Designing a nanobody against Hahella TusB

The binder covers a surface of the sulfurtransferase complex subunit TusB from Hahella where strands, a loop and neighboring helices meet, mixing nonpolar side chains, charged groups and exposed backbone. The structures and binding effects discussed here all come from computation, and none has been measured.

Target sequence: MVLHIFNKGIRHRELLKTCAELIGPDDSLLLIEDGVIWAKEHRENALIQGLLDAGVKVYALKEDLMARGIAAADAIAIADYAQFVELTERHPRSVSWF

Starting nanobody (VHH): QVQLQESGGGLVQAGGSLRLSCAASGRTISNFSMGWFRQAPGKEREFVAAISGIDDKTYDADSVKGRFAISRDNAKNTVYLQMNSLKPEDTAVYYCAAKKSVNRDFSVEEFDYWGQGTQVTVSS

Folding the sequences together gives this model.
Amino acid sequence: MVLHIFNKGIRHRELLKTCAELIGPDDSLLLIEDGVIWAKEHRENALIQGLLDAGVKVYALKEDLMARGIAAADAIAIADYAQFVELTERHPRSVSWF
Amino acid sequence: QVQLQESGGGLVQAGGSLRLSCAASGRTISNFSMGWFRQAPGKEREFVAAISGIDDKTYDADSVKGRFAISRDNAKNTVYLQMNSLKPEDTAVYYCAAKKSVNRDFSVEEFDYWGQGTQVTVSS
Repeated sequence: MVLHIFNKGIRHRELLKTCAELIGPDDSLLLIEDGVIWAKEHRENALIQGLLDAGVKVYALKEDLMARGIAAADAIAIADYAQFVELTERHPRSVSWF
Repeated sequence: QVQLQESGGGLVQAGGSLRLSCAASGRTISNFSMGWFRQAPGKEREFVAAISGIDDKTYDADSVKGRFAISRDNAKNTVYLQMNSLKPEDTAVYYCAAKKSVNRDFSVEEFDYWGQGTQVTVSS
């Protein structure tokens, strides 16, 4: 169980692609900072949709969504800072994709 | 869009049991927090039970503690409410609800998606 933390926006699709290729079915993806752009409902979001279809839990940080005026798609769970801490405590390992 | 459909309600005698089901469609709900609420005539909708999307920890209202149990089956995209030792005061419309936020605030205002409700009537 790995928590993947991703903070890069739309210009870093190749980094997200690499992240998606390495995510296992028991892993989680947490989108933070500019990475929350990937939480939007958008047809170019095939990478995120592929993870959701595979049963990967995908979260976006509430504070970063609010700061950017972004509404997360229905399937994306919303975690605040307290829940970010809970996620890091529940996953034995974390990987940052910065 | 998440759609929630309750089933399993009906008429039961006091002391009896029912199991409610809430089938979700449109999206998987495995990482959402889920809740059950109820509303009796002339009263506000009240919290009954919840299950956390992060760790599956369960929470029960004091009025149902020890009698009701929420659970989920992620393979079936379904949430359950097992209701035992039913009392006439449990008579209400029961609503399944889901929230995208995984915080542990289970007030009514925190829930984003609601089912249409199922009637439970407990006769004395």

Residues are numbered sequentially along each chain, without an antibody numbering scheme. Every substitution is in the binder, and each mutant is built on and compared with the current lead, initially the starting nanobody.

Mutant 1. R27->M in CDR1 with N103->V in CDR3 is predicted to bind far worse than the current lead. R27 forms a salt bridge with the target's E41 and lies against A75, whereas methionine finds no stable partner. V103 rests on the target's D80, which asparagine only grazes. Losing a charge pair and setting a nonpolar group beside a carboxylate could both be costly. Neither substitution is kept.

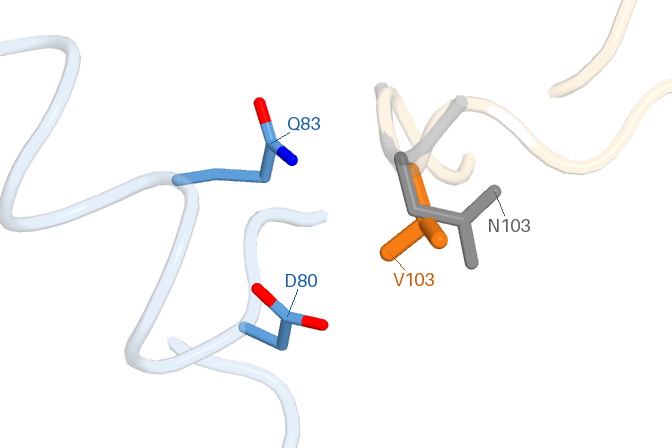
N103->V near the target's D80 and Q83, with the old side chain in gray, the new one in orange and target residues in blue. In every panel, a dashed line is a polar contact in that particular model; only those that persist from model to model count as bonds in the text.

Mutant 2. All told, S101->L with R104->Y, both in CDR3, is expected to bind more strongly. Serine hardly reaches the target's I78, while leucine lies against both I78 and K62. Tyrosine trades arginine's salt bridge with the target's E86 for a hydrogen bond and close packing with the same residue. Added nonpolar contact plausibly helps, though this mutant cannot apportion the credit. It becomes the current lead.

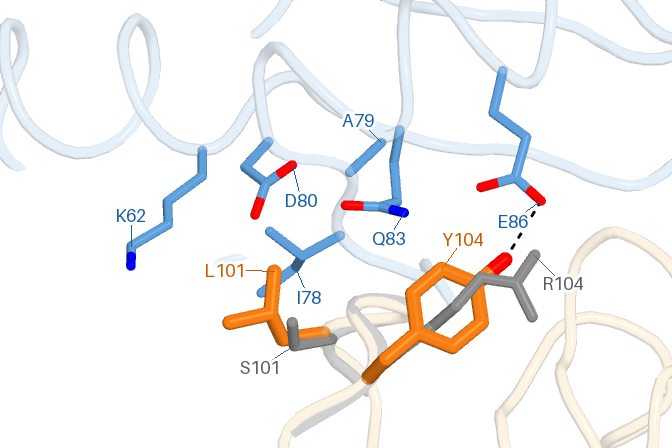
S101->L and R104->Y with the target's K62, I78, Q83 and E86.

Mutant 3. For N31->D in CDR1 with I54->L in CDR2, the computed verdict is much weaker binding. Aspartate keeps the hydrogen bond to the target's V58 backbone but loses contact with Y59. Leucine retains the target's Q83 and L87 and exchanges E86 for Y59. These modest shifts hardly explain so large a drop, although burying a new charge at position 31 may contribute. The lead stands.

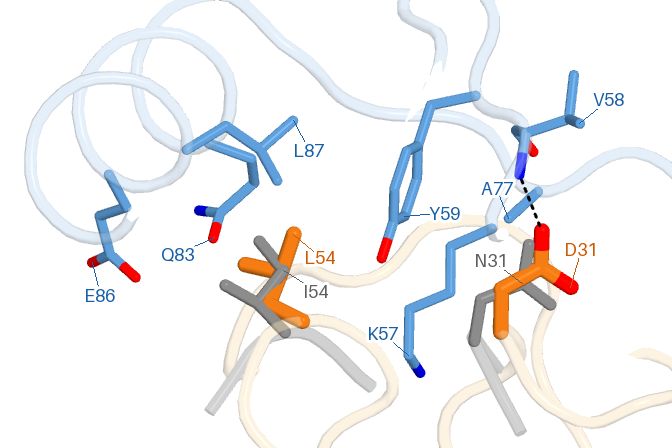
N31->D and I54->L among the target's K57, V58, Y59, A77, Q83, E86 and L87.

Mutant 4. Taken alone, T28->I in CDR1 may well bind more tightly than the current lead, according to the prediction. Threonine merely brushes the target's L52. Isoleucine settles against the target's A75, and the binder's N31 gains a hydrogen bond to that alanine's backbone. A nonpolar side chain appears to seat CDR1 better on this loop, and I28 is carried forward.

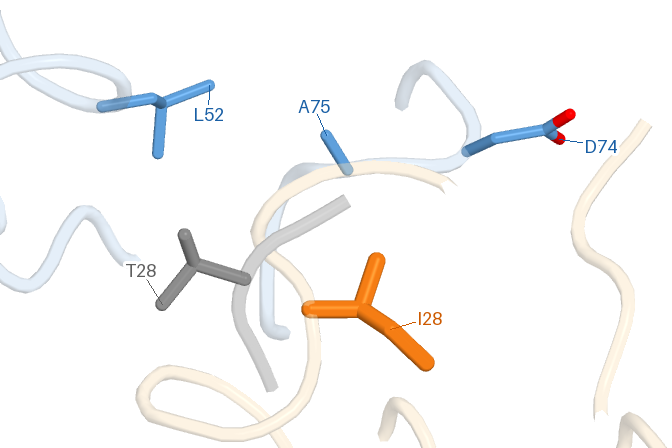
T28->I beside the target's L52, D74 and A75.

Mutant 5. G53->Y in CDR2 with Y104->F in CDR3 is judged far worse in predicted binding. G53 makes backbone hydrogen bonds to the target's K57 and Y59. Tyrosine keeps only the first, while laying its ring against K57, Y59 and A77. F104 lacks the hydroxyl that bonds to the target's E86 and touches only Q83. The binder's N31 also loses its bond to V58, so lost hydrogen bonds may outweigh the new packing. Both substitutions are dropped.

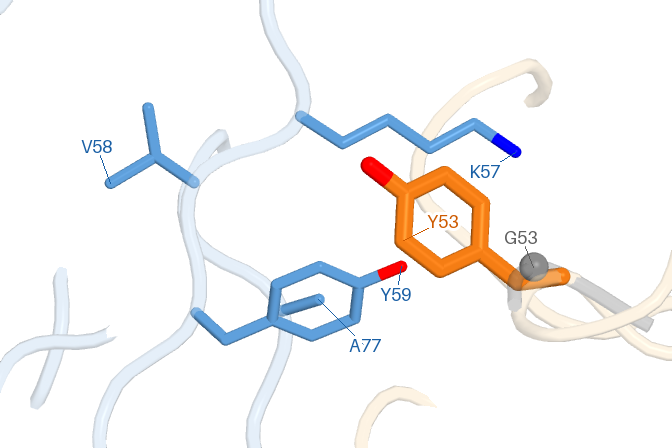
G53->Y with the target's K57, V58, Y59 and A77.

Mutant 6. Overall, Y104->F with Y113->R, both in CDR3, is modelled as binding more weakly. Phenylalanine stays against the target's Q83 and E86 but cannot hydrogen bond to E86. Arginine replaces tyrosine's hydrogen bond to the target's D74 with a salt bridge. Both mutants carrying F104 fall behind, which suggests that the hydroxyl matters, although neither isolates it. The lead is unchanged.

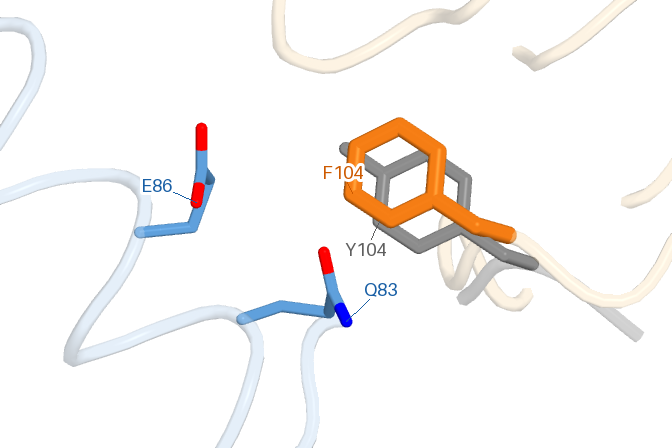
Y104->F beside the target's Q83 and E86.

Mutant 7. With V108->A in CDR3, predicted binding holds about steady. Neither side chain makes lasting contact with the target, so trimming this one probably leaves the interface undisturbed. The lead keeps V108.

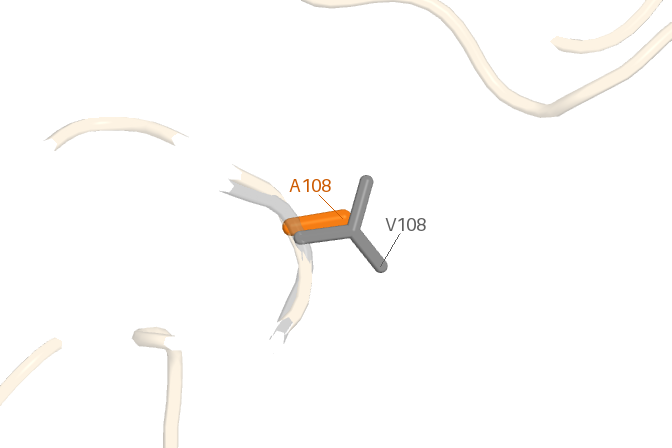
V108->A, with no target residue close enough to be drawn.

Mutant 8. G53->F with I54->Y, both in CDR2, is expected to bind less tightly than the current lead. F53 touches the target's Y59 and Q83 but gives up glycine's two backbone hydrogen bonds. I54 spans the target's Y59, Q83, E86 and L87, whereas tyrosine shifts toward L87, R90 and H91 and bonds to the R90 backbone. The binder's N31 loses its bonds to V58 and A75. Two adjacent rings may displace the loops, and the pair is discarded.

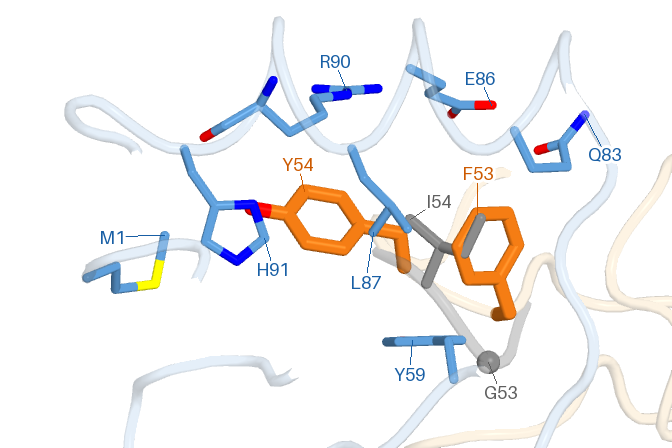
G53->F and I54->Y near the target's Y59, Q83, E86, L87, R90 and H91.

Mutant 9. D55->N in CDR2 with N103->S in CDR3 is judged roughly equivalent in predicted binding. D55 forms a salt bridge with the target's R90 but sits near the like-charged E86. Asparagine gives up the bridge and hydrogen bonds to E86, so relief of repulsion may offset the loss. S103 largely withdraws from the target's Q83. Neither substitution is adopted.

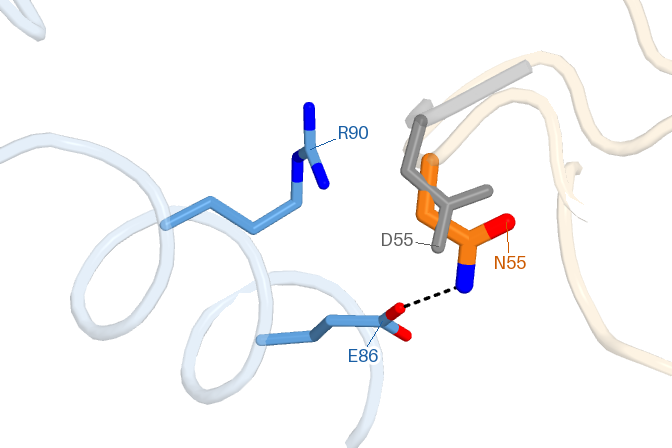
D55->N with the target's E86 and R90.

Mutant 10. On balance, F32->W in CDR1 is computed to bind much more weakly. Phenylalanine lies along the target's A75, I76 and A77. Tryptophan keeps A77 but otherwise moves to D74, touching it and hydrogen bonding to its backbone. The larger ring probably fits poorly here despite the added bond. The lead retains F32.

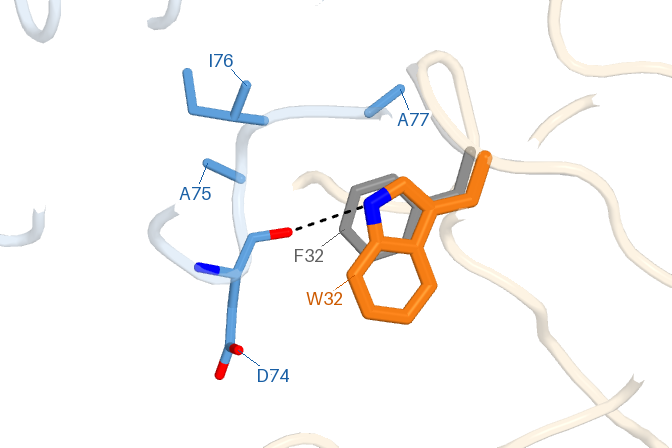
F32->W along the target's D74, A75, I76 and A77.

Mutant 11. The predicted verdict on N103->H in CDR3 is weaker binding. Both side chains rest against the target's Q83, and the binder's V102 gains contact with it too, so the contacts do not explain the decline. N103 stays.

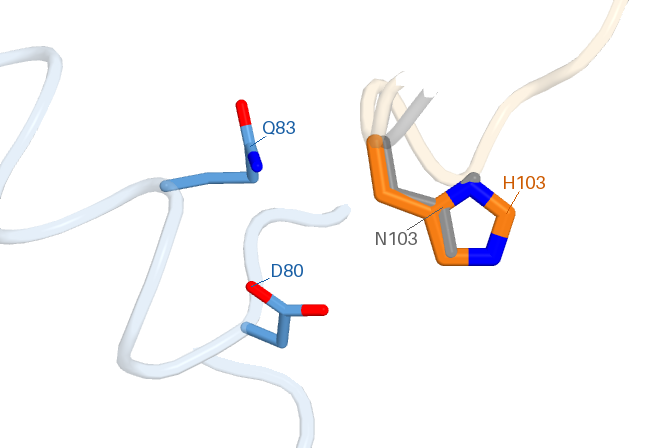
N103->H near the target's D80 and Q83.

Mutant 12. By itself, K100->I in CDR3 is predicted to bind far less tightly. Lysine hydrogen bonds to the backbone of the target's A72 and A73. Isoleucine preserves the main-chain hydrogen bonding and side-chain contact with the target's I78 but has no amino group to offer the loop. This suggests that the lysine tip is an important anchor, and the lead keeps it.

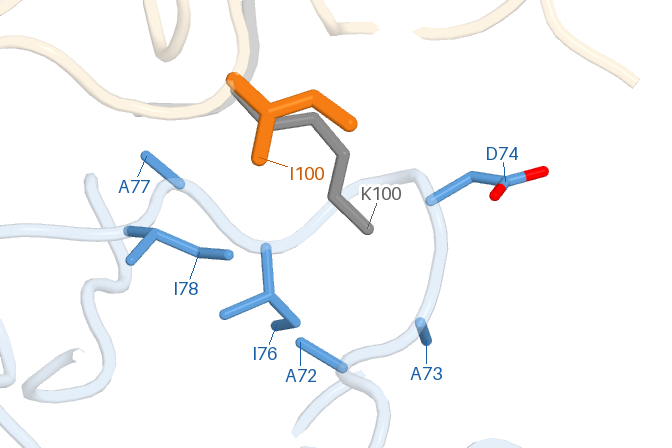
K100->I with the target's A72, A73, D74 and I78.

Mutant 13. L101->F in CDR3 is judged about equal to the current lead in modelled binding. Both side chains touch the target's K62, I78, A79 and D80. The ring apparently covers the same patch without further benefit, so L101 remains.

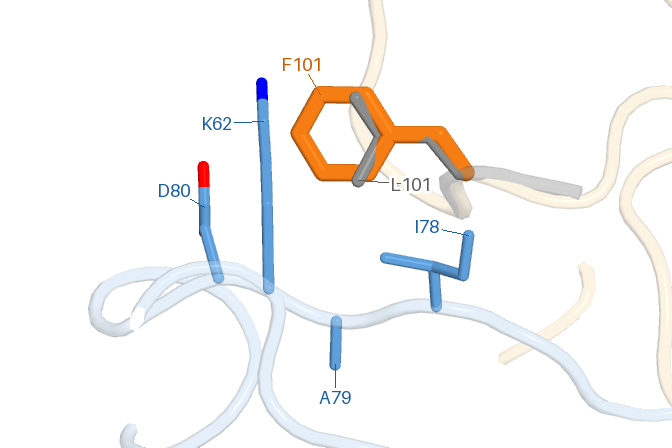
L101->F against the target's K62, I78, A79 and D80.

Mutant 14. All told, F32->I in CDR1 is expected to bind more strongly. Isoleucine touches only the target's A77, giving up A75 and I76. Meanwhile the binder's S30 gains a backbone hydrogen bond to K57 as I54 loses one, N31 gains contact with K57, and D55 swaps its R90 salt bridge for a backbone bond. Considering the tryptophan result too, a compact side chain may let CDR1 settle more comfortably. This mutant becomes the current lead.

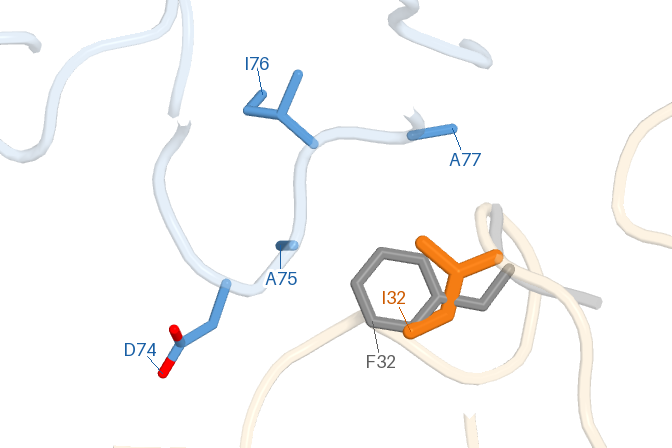
F32->I beside the target's D74, A75, I76 and A77.

Mutant 15. With G53->F in CDR2, computed binding is essentially unchanged. Phenylalanine keeps the backbone hydrogen bond to the target's K57, loses the one to Y59, and lies against K57, Y59 and A77. The new packing may balance the lost bond. A ring is thus tolerated here, at least alongside I32, so it cannot simply be blamed for mutants 5 and 8. The lead keeps G53.

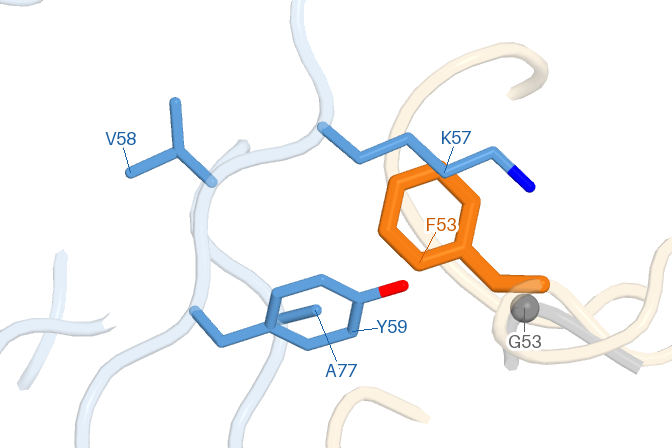
G53->F with the target's K57, V58, Y59 and A77.

Mutant 16. Taken alone, L101->S in CDR3 is predicted to bind far less tightly. Leucine rests on the target's I78, which serine scarcely reaches, and the binder's I28 also loses contact with A75. This reversal supports a real contribution from leucine in mutant 2 and, with the phenylalanine result, points to a need for nonpolar bulk. L101 is retained.

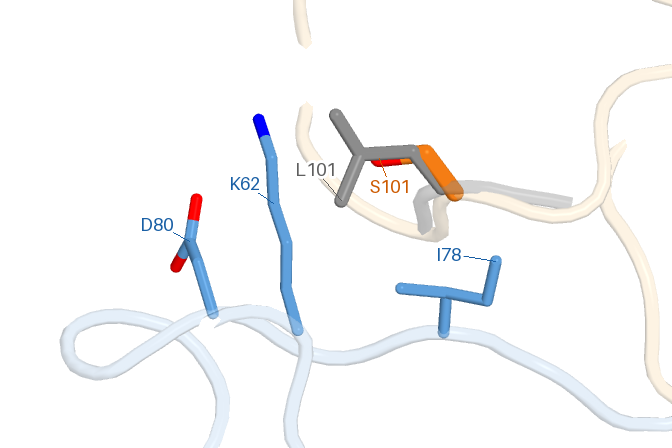
L101->S near the target's K62, I78 and D80.

The best design overall is mutant 14, carrying T28->I, F32->I, S101->L and R104->Y. It is predicted to bind far better than the starting nanobody, and its interface is modelled with confidence.

Final sequence: QVQLQESGGGLVQAGGSLRLSCAASGRIISNISMGWFRQAPGKEREFVAAISGIDDKTYDADSVKGRFAISRDNAKNTVYLQMNSLKPEDTAVYYCAAKKLVNYDFSVEEFDYWGQGTQVTVSS

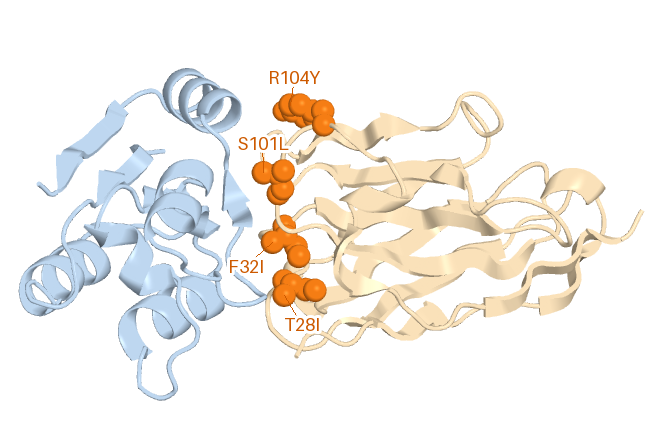
The whole final complex, with the target in pale blue, the binder in pale orange and side chains that differ from the start as orange spheres.

The predictions favor a binder that hydrogen bonds to this target's exposed backbone and covers the nonpolar surface beside it. In CDR3, binder positions 100 and 102 pair with the main chain of the target's I78, K100 reaches the backbone of A72 and A73, and position 101 needs a large nonpolar side chain, leucine or phenylalanine, over I78. Tyrosines at 104 and 113 bond to the target's E86 and D74, though neither is tested alone. In CDR1, the predictions favor isoleucine at 28 against the target's A75 and at 32 against A77, with N31 bonding to the V58 and A75 backbone. In CDR2, G53 bonds to the target's K57 and Y59, and I54 covers Q83, E86 and L87.

The clearest things to avoid, on these predictions, are tryptophan at binder position 32, isoleucine in place of K100, serine at 101 and histidine at 103. Replacing R27, N31, I54 or Y113, or removing the Y104 hydroxyl, also calls for caution, although that evidence comes only from paired substitutions.